Point mutants of a minibinder against shikimate kinase

The target is a shikimate kinase from the Terrabacteria group, possibly one domain of the full protein. The site is a hydrophobic loop flanked by helices that carry acidic side chains.

Target sequence: MRIYLIGMPGSGKSTIGKKLAEKLNVNYIDLDDFIAERNMMFIEDIINQYGEQVFREKETEALMALTDFHGVVATGGGVVTVKKNKAIMDGVKVYLDTPIDTIKVRLENSFQRPLLKQTSLEELYDKRFLKYQDFADIIISNHDTVTACVERILKAIEVK

Starting binder, 64 residues: MTPEEKEQNFLELFRAYRAKVLSSRDGDLKARLRVQHGKAKAAYLAGDDEALARHARKVYRLMQ

In silico complex, binder last:
């Protein structure tokens, strides 16, 4: 069983993904961590040195390298921008639909790119919203506690 | 040292370096780490074991 979490940067994919994996007693992997380790480079450095297209190619390669992985995969926010990734992500795709105000607060409190792109964040959401829906098998609101969100995911996976 | 052992050692260096950069708010430290890790990576790809060891030590020292 392989479950992919997709959604905006700051949508809670890591936190929800780790708790979901714990509840299912399966492994957890962060796709961006996996890409960075496979290439022994920060994602930012891959993009700066080789460009976004090369990064997206390495992202697709990392997805293909996970075809035997069983567990929860938290993906980067842009994985849905490469259409062929939909078929390569051969598992249940869960879109974490997190209110943008919640994302803004989370990014404000993070050392990573915290304030930079509030207007860019809304613009990014507008560009990607339909792509997340296209990829998703299940759409889950992440508007409350981690536990409540994870329970909704577990219930939705059980029904299908 | 086998190629597999060299790769594992360099992966461990990368993991430590990445964790330090992600947790630090010190811009000067992060810039210095990136320079030395970049040199270590270049040495690794070139098969220059002496240069790799030299730059890896500098990365570890900066992380202390």
């Amino acid at each position: 069983m392989r479950i992919y979490l997709i959604g905006m940067p700051g949508s809670g994919k890591s936190t929800i993904g780790k708790k979901l994996a714990e509840k299912l007693n399966v492994n957890y992997i962060d796709l961006d961590d996996f890409i960075a380790e496979r290439n022994m480079m920060f994602i930012e450095d891959i993009i700066n040195q080789y460009g976004e297209q090369v990064f997206r190619e390495k992202e697709t390669e990392a997805l293909m390298a996970l075809t035997d992985f069983h567990g929860v995969v938290a993906t980067g926010g842009g994985v849905v921008t490469v259409k062929k990734n939909k078929a390569i992500m051969d598992g249940v795709k869960v879109y974490l639909d997190t209110p943008i105000d919640t994302i803004k607060v989370r990014l404000e409190n993070s050392f990573q790119r915290p304030l930079l792109k509030q207007t860019s964040l809304e613009e990014l959401y507008d560009k990607r919203f339909l792509k997340y829906q296209d990829f998703a098998d299940i759409i889950i609101s992440n508007h409350d506690t981690v536990t409540a969100c994870v329970e909704r995911i577990l219930k939705a996976i059980e029904v299908k | 040292m086998t190629p597999e052992e060299k790769e594992q050692n360099f992966l461990e260096l990368f993991r430590a370096y990445r964790a330090k950069v992600l947790s630090s708010r010190d811009g000067d430290l992060k810039a210095r780490l990136r320079v030395q890790h970049g040199k270590a990576k270049a040495a690794y790809l070139a098969g220059d074991d002496e240069a790799l060891a030299r730059h890896a030590r500098k990365v570890y020292r900066l992380m202390q």

The target's loop comprises M40, M41 and F42. D33, A36, E37 and N39 precede it, E44 and D45 follow it, and F111 lies in another loop. All structures here are computed, and every effect on binding is a judgment drawn from a predicted interface, not a measurement. Each mutant is made from and compared with the template, meaning the best design so far.

R18->E reverses a charge in binder helix 1, where the arginine lies against target D33, A36 and F42 and forms a salt bridge with D33. With this mutation, the binder is predicted to bind less avidly. No reliable pose emerges, but a carboxylate here would plausibly be repelled by the target's acidic helix.

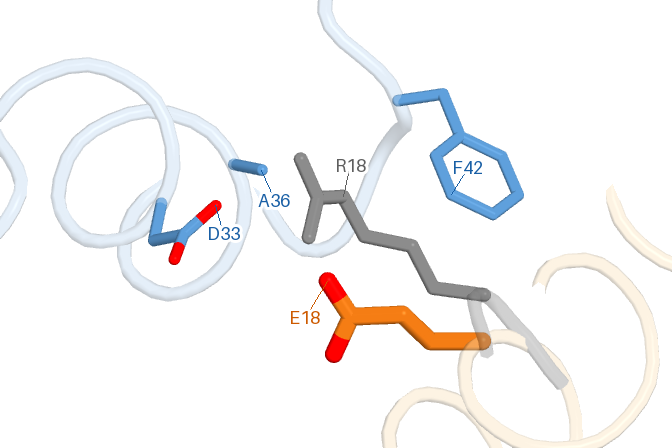
R18->E beside target D33, A36 and F42, with the old side chain in gray, the new one in orange and target residues in blue. These views use one predicted model apiece and draw its polar contacts as dashes; a bond that most other predictions lack is treated as absent in the text.

S24->N alters a binder loop residue that has no steady contact with the target. The computed call is no real difference. Asparagine finds no lasting partner either, and the template keeps serine.

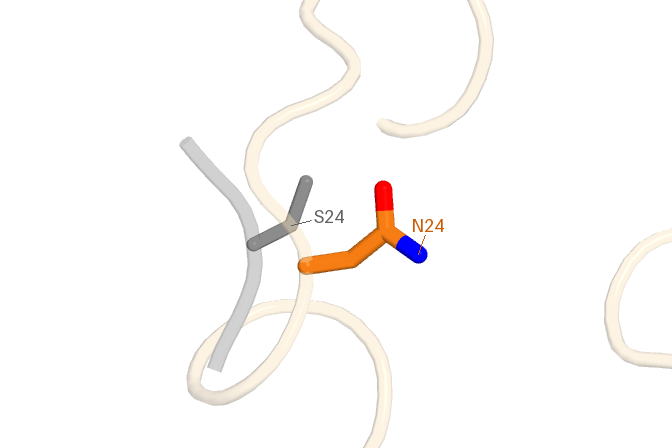
S24->N, with no target residue near enough to draw.

F14->W enlarges a helix 1 ring that rests on target A36, E37, M40 and M41. For binding, the change is predicted to be beneficial. Tryptophan covers A36, M40 and M41, extends to F42 and hydrogen-bonds to E37, although binder L11, R15 and R18 lose some packing. The broader ring and its NH donor probably suit this boundary between hydrophobic and acidic surface. W14 enters the template.

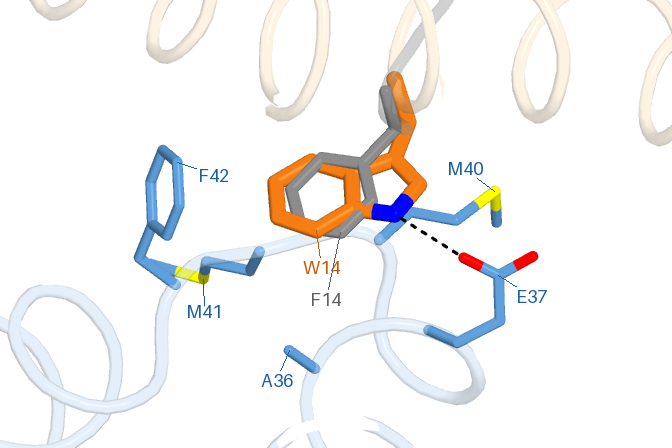
F14->W with target A36, E37, M40, M41 and F42.

L22->Y replaces a helix 1 leucine that touches target F42. The mutation compromises predicted affinity. Tyrosine still meets F42, and binder R18 gains a salt bridge to target E37, so the contacts do not explain the decline.

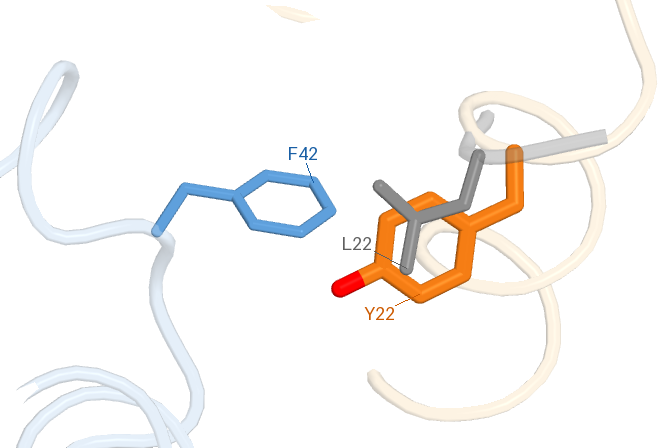
L22->Y with target F42.

F10->Y adds a hydroxyl to a helix 1 ring that sits against target M40. Modelled binding strength is far lower than for the template. The mutant cannot be placed with confidence; one possibility is that the hydroxyl is poorly accommodated in a nonpolar contact.

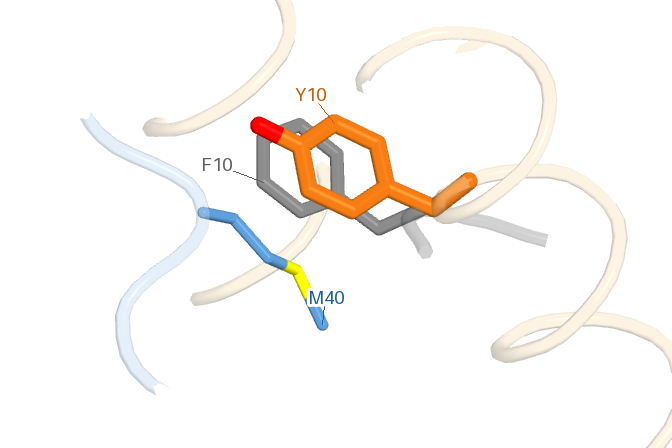
F10->Y with target M40.

K41->L, in binder helix 2, removes a lysine that hydrogen-bonds to the backbone of target N39. After this mutation, the expected affinity is higher. Leucine packs against target M41, and binder W14 adds packing on target E37. Nonpolar contact with the loop seems to be worth more than the lysine's hydrogen bond. L41 is carried forward.

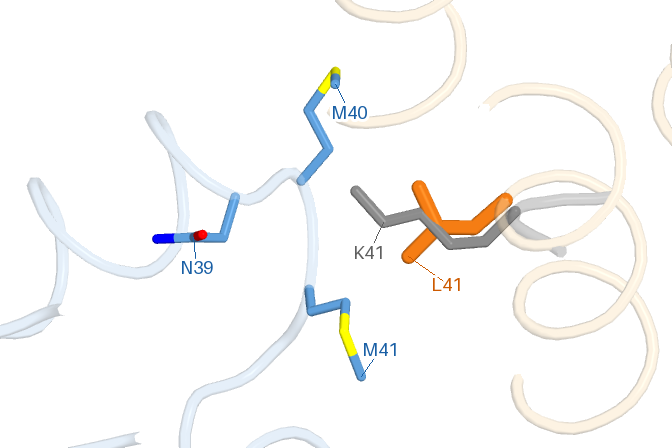
K41->L with target N39, M40 and M41.

L41->F puts an aromatic ring where that leucine meets target M41. With it, the binder is expected to bind much less avidly. Phenylalanine reaches the same methionine, so the contacts alone give no reason, though the larger, flatter side chain may fit poorly.

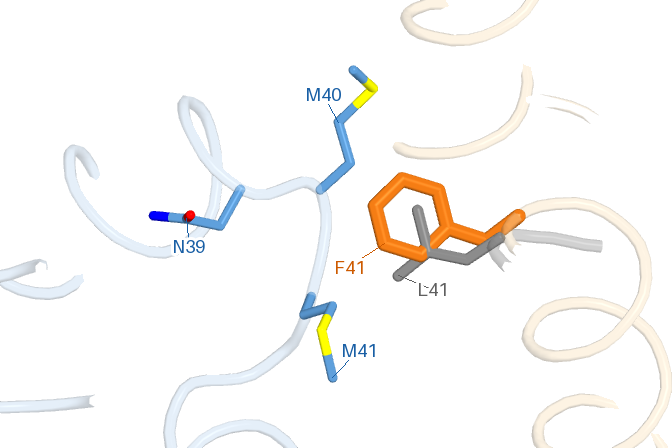
L41->F with target N39, M40 and M41.

W14->L puts a smaller aliphatic residue in place of the tryptophan that spans target A36, E37, M40, M41 and F42. The computed call is much worse. No dependable binding mode is found, probably because leucine can neither cover that surface nor donate a hydrogen bond to E37.

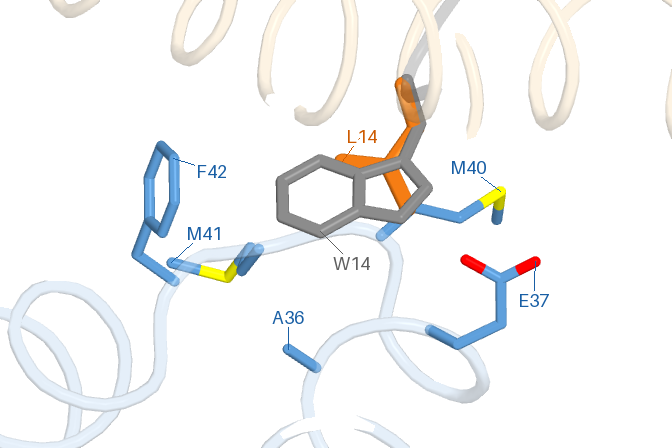
W14->L laid onto the template's pose, with target A36, E37, M40, M41 and F42.

R15->H changes the helix 1 arginine that forms a salt bridge with target E37. For predicted binding, this is largely inconsequential. Histidine packs against E37 and hydrogen-bonds to it, which may compensate. Binder R18 also loses its salt bridge to target D33, suggesting that R18->E suffers from more than the loss of that pair. The template keeps R15.

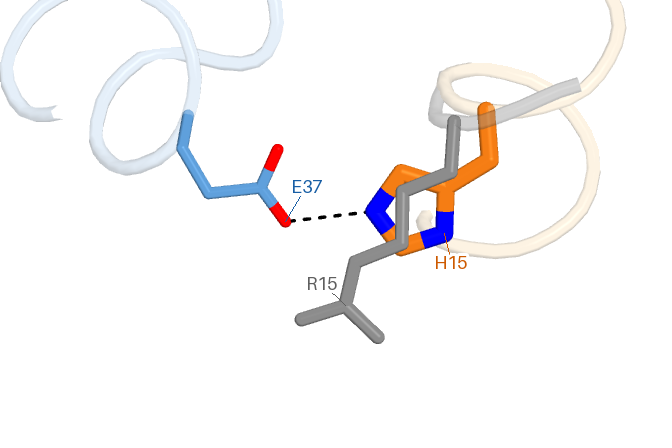
R15->H with target E37.

W14->G removes the side chain that links target A36 and E37 with the hydrophobic loop. The mutation severely compromises computed affinity. The model settles on no trustworthy pose, as might be expected when all of that packing is gone; glycine may also destabilize helix 1.

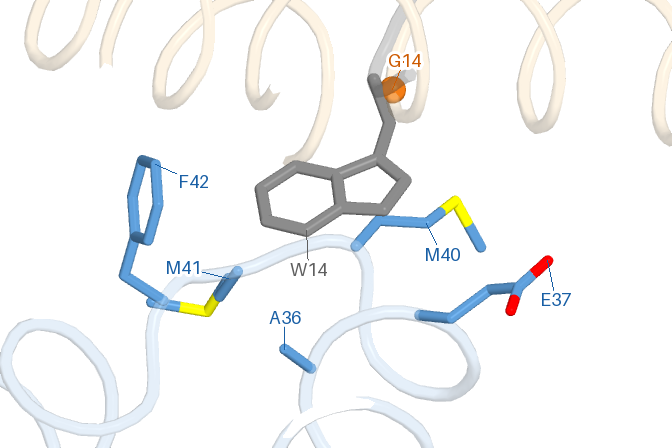
W14->G with target A36, E37, M40, M41 and F42.

P3->A lies at the start of helix 1, where proline makes no consistent target contact. Predicted binding strength is about level with the template. Alanine likewise stays out of the interface and is not retained.

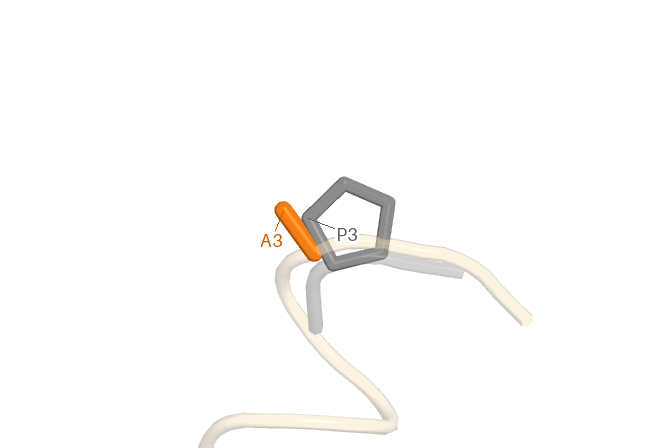
P3->A, with no target residue near enough to draw.

H37->V replaces a helix 2 histidine that only grazes target M40. After the change, the predicted affinity is far lower. The pose becomes uncertain, and so light a contact hardly explains the size of the effect. The histidine may supply a polar interaction, or the β-branched valine may sit badly in the helix.

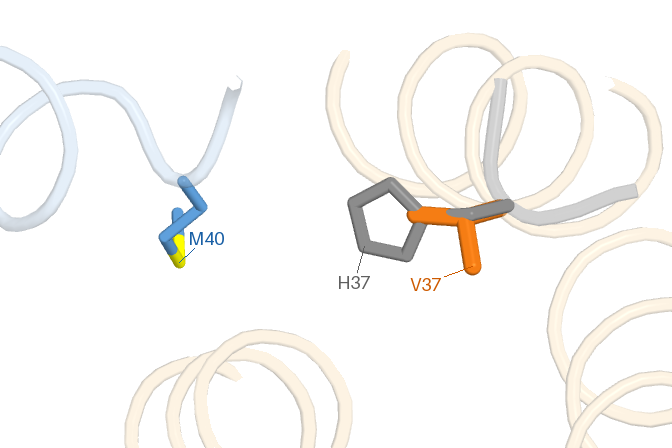
H37->V laid onto the template's pose, with target M40.

W14->F restores the starting residue, now alongside binder L41, where tryptophan contacts target A36, E37 and all three loop residues. The reversion is modelled as very harmful to binding. Phenylalanine keeps A36, E37, M40 and M41 but lacks the F42 contact and the hydrogen bond to E37, which supports those two as the source of tryptophan's advantage.

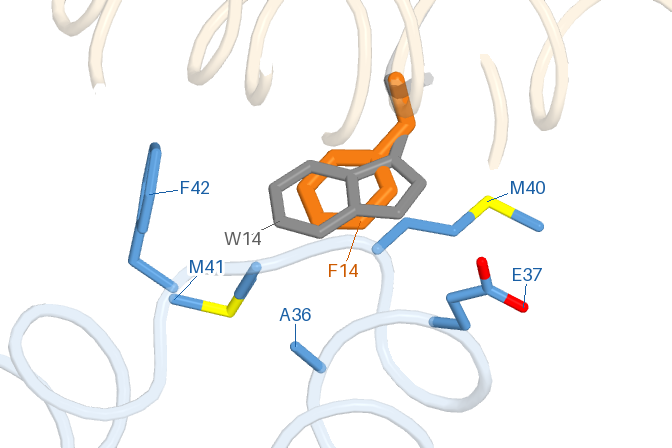
W14->F with target A36, E37, M40, M41 and F42.

F10->M exchanges the ring lying on target M40 for a flexible thioether. With this mutation, the binder is predicted to bind more avidly. Methionine keeps the contact with M40, which also gains binder L41 as a neighbor and loses binder Y44. A pliable nonpolar chain may let the binder settle around M40 better than either phenylalanine or tyrosine does. M10 joins the template.

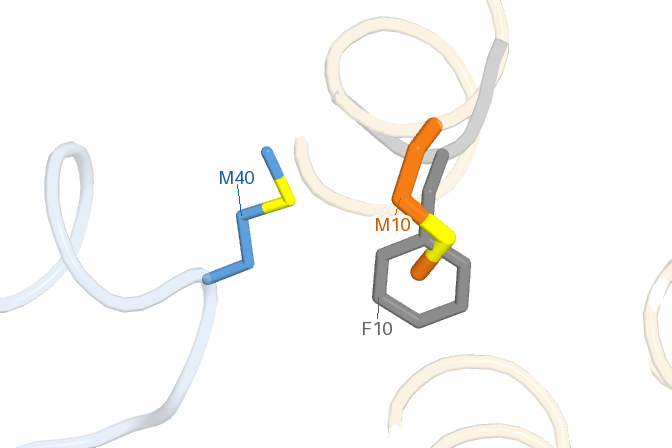
F10->M with target M40.

L41->T shortens a helix 2 residue that now touches both M40 and M41 of the target. The computed call is much worse. Threonine reaches only M41, and binder R18 loses its salt bridge to target D33. Taken with lysine and phenylalanine, this suggests that the position needs a nonpolar side chain of about leucine's size and shape.

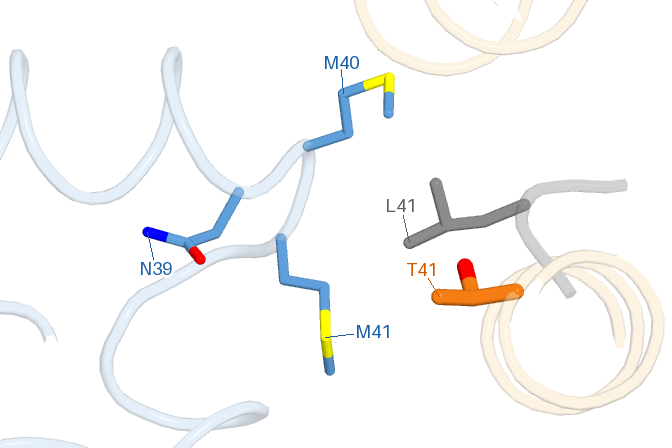
L41->T with target N39, M40 and M41.

Y17->M replaces a helix 1 tyrosine that leans on target F42. The change is predicted to matter little for binding. Methionine holds the same contact; binder R34 gains packing on F42 as L22 loses it, and binder R15 gains packing on target E37. These shifts may cancel, and Y17 stays.

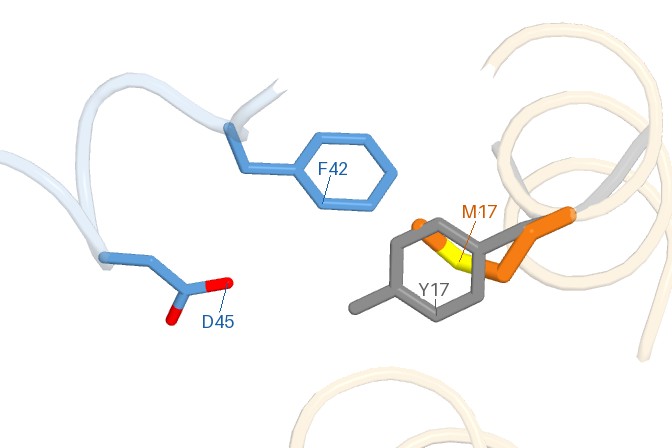
Y17->M with target F42 and D45.

R25->K keeps the charge of a binder loop residue that just brushes target F111. The mutation leaves computed affinity essentially unchanged. Lysine makes no persistent contact, so this edge of the site probably contributes little, and R25 stays.

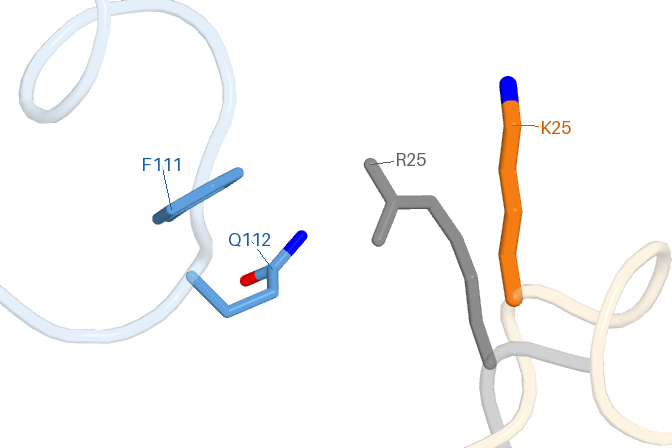
R25->K with target F111 and Q112.

The best design overall combines F10->M, F14->W and K41->L. Its interface is modelled with confidence, and it is predicted to bind far better than the starting binder.

Its sequence: MTPEEKEQNMLELWRAYRAKVLSSRDGDLKARLRVQHGKALAAYLAGDDEALARHARKVYRLMQ

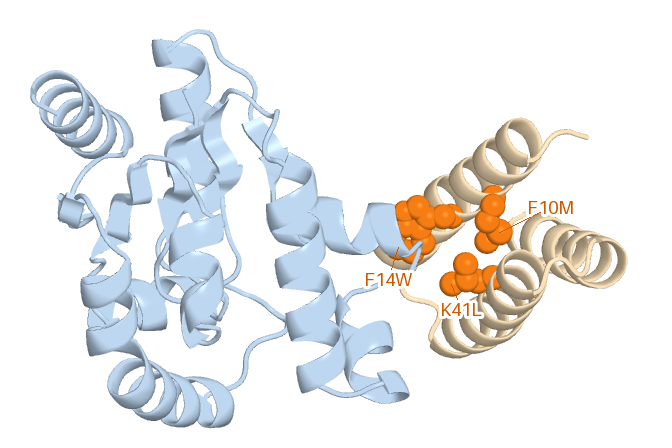
The whole complex, with the target in pale blue, the binder in pale orange and binder M10, W14 and L41 as orange spheres.

The predictions favor a binder that covers the target's M40, M41 and F42 with closely fitted nonpolar side chains. Binder position 14 does best with tryptophan, which reaches all three and hydrogen-bonds to target E37. Position 10 prefers methionine against target M40, and position 41 prefers leucine across both target methionines. Binder H37, which hydrogen-bonds to the backbone of target M40 in the final model, is worth keeping. Binder Y17, V21 and L22 surround target F42, with methionine tolerated at 17.

Around this patch, the modelled interface pairs binder arginines with target acids: R18 with D33, R15 with E37, and the unvaried R34 with E44 and D45. Histidine serves about as well at 15. The predictions argue against glutamate at binder position 18, tyrosine at 10 or 22, smaller residues at 14, valine at 37, and lysine, phenylalanine or threonine at 41.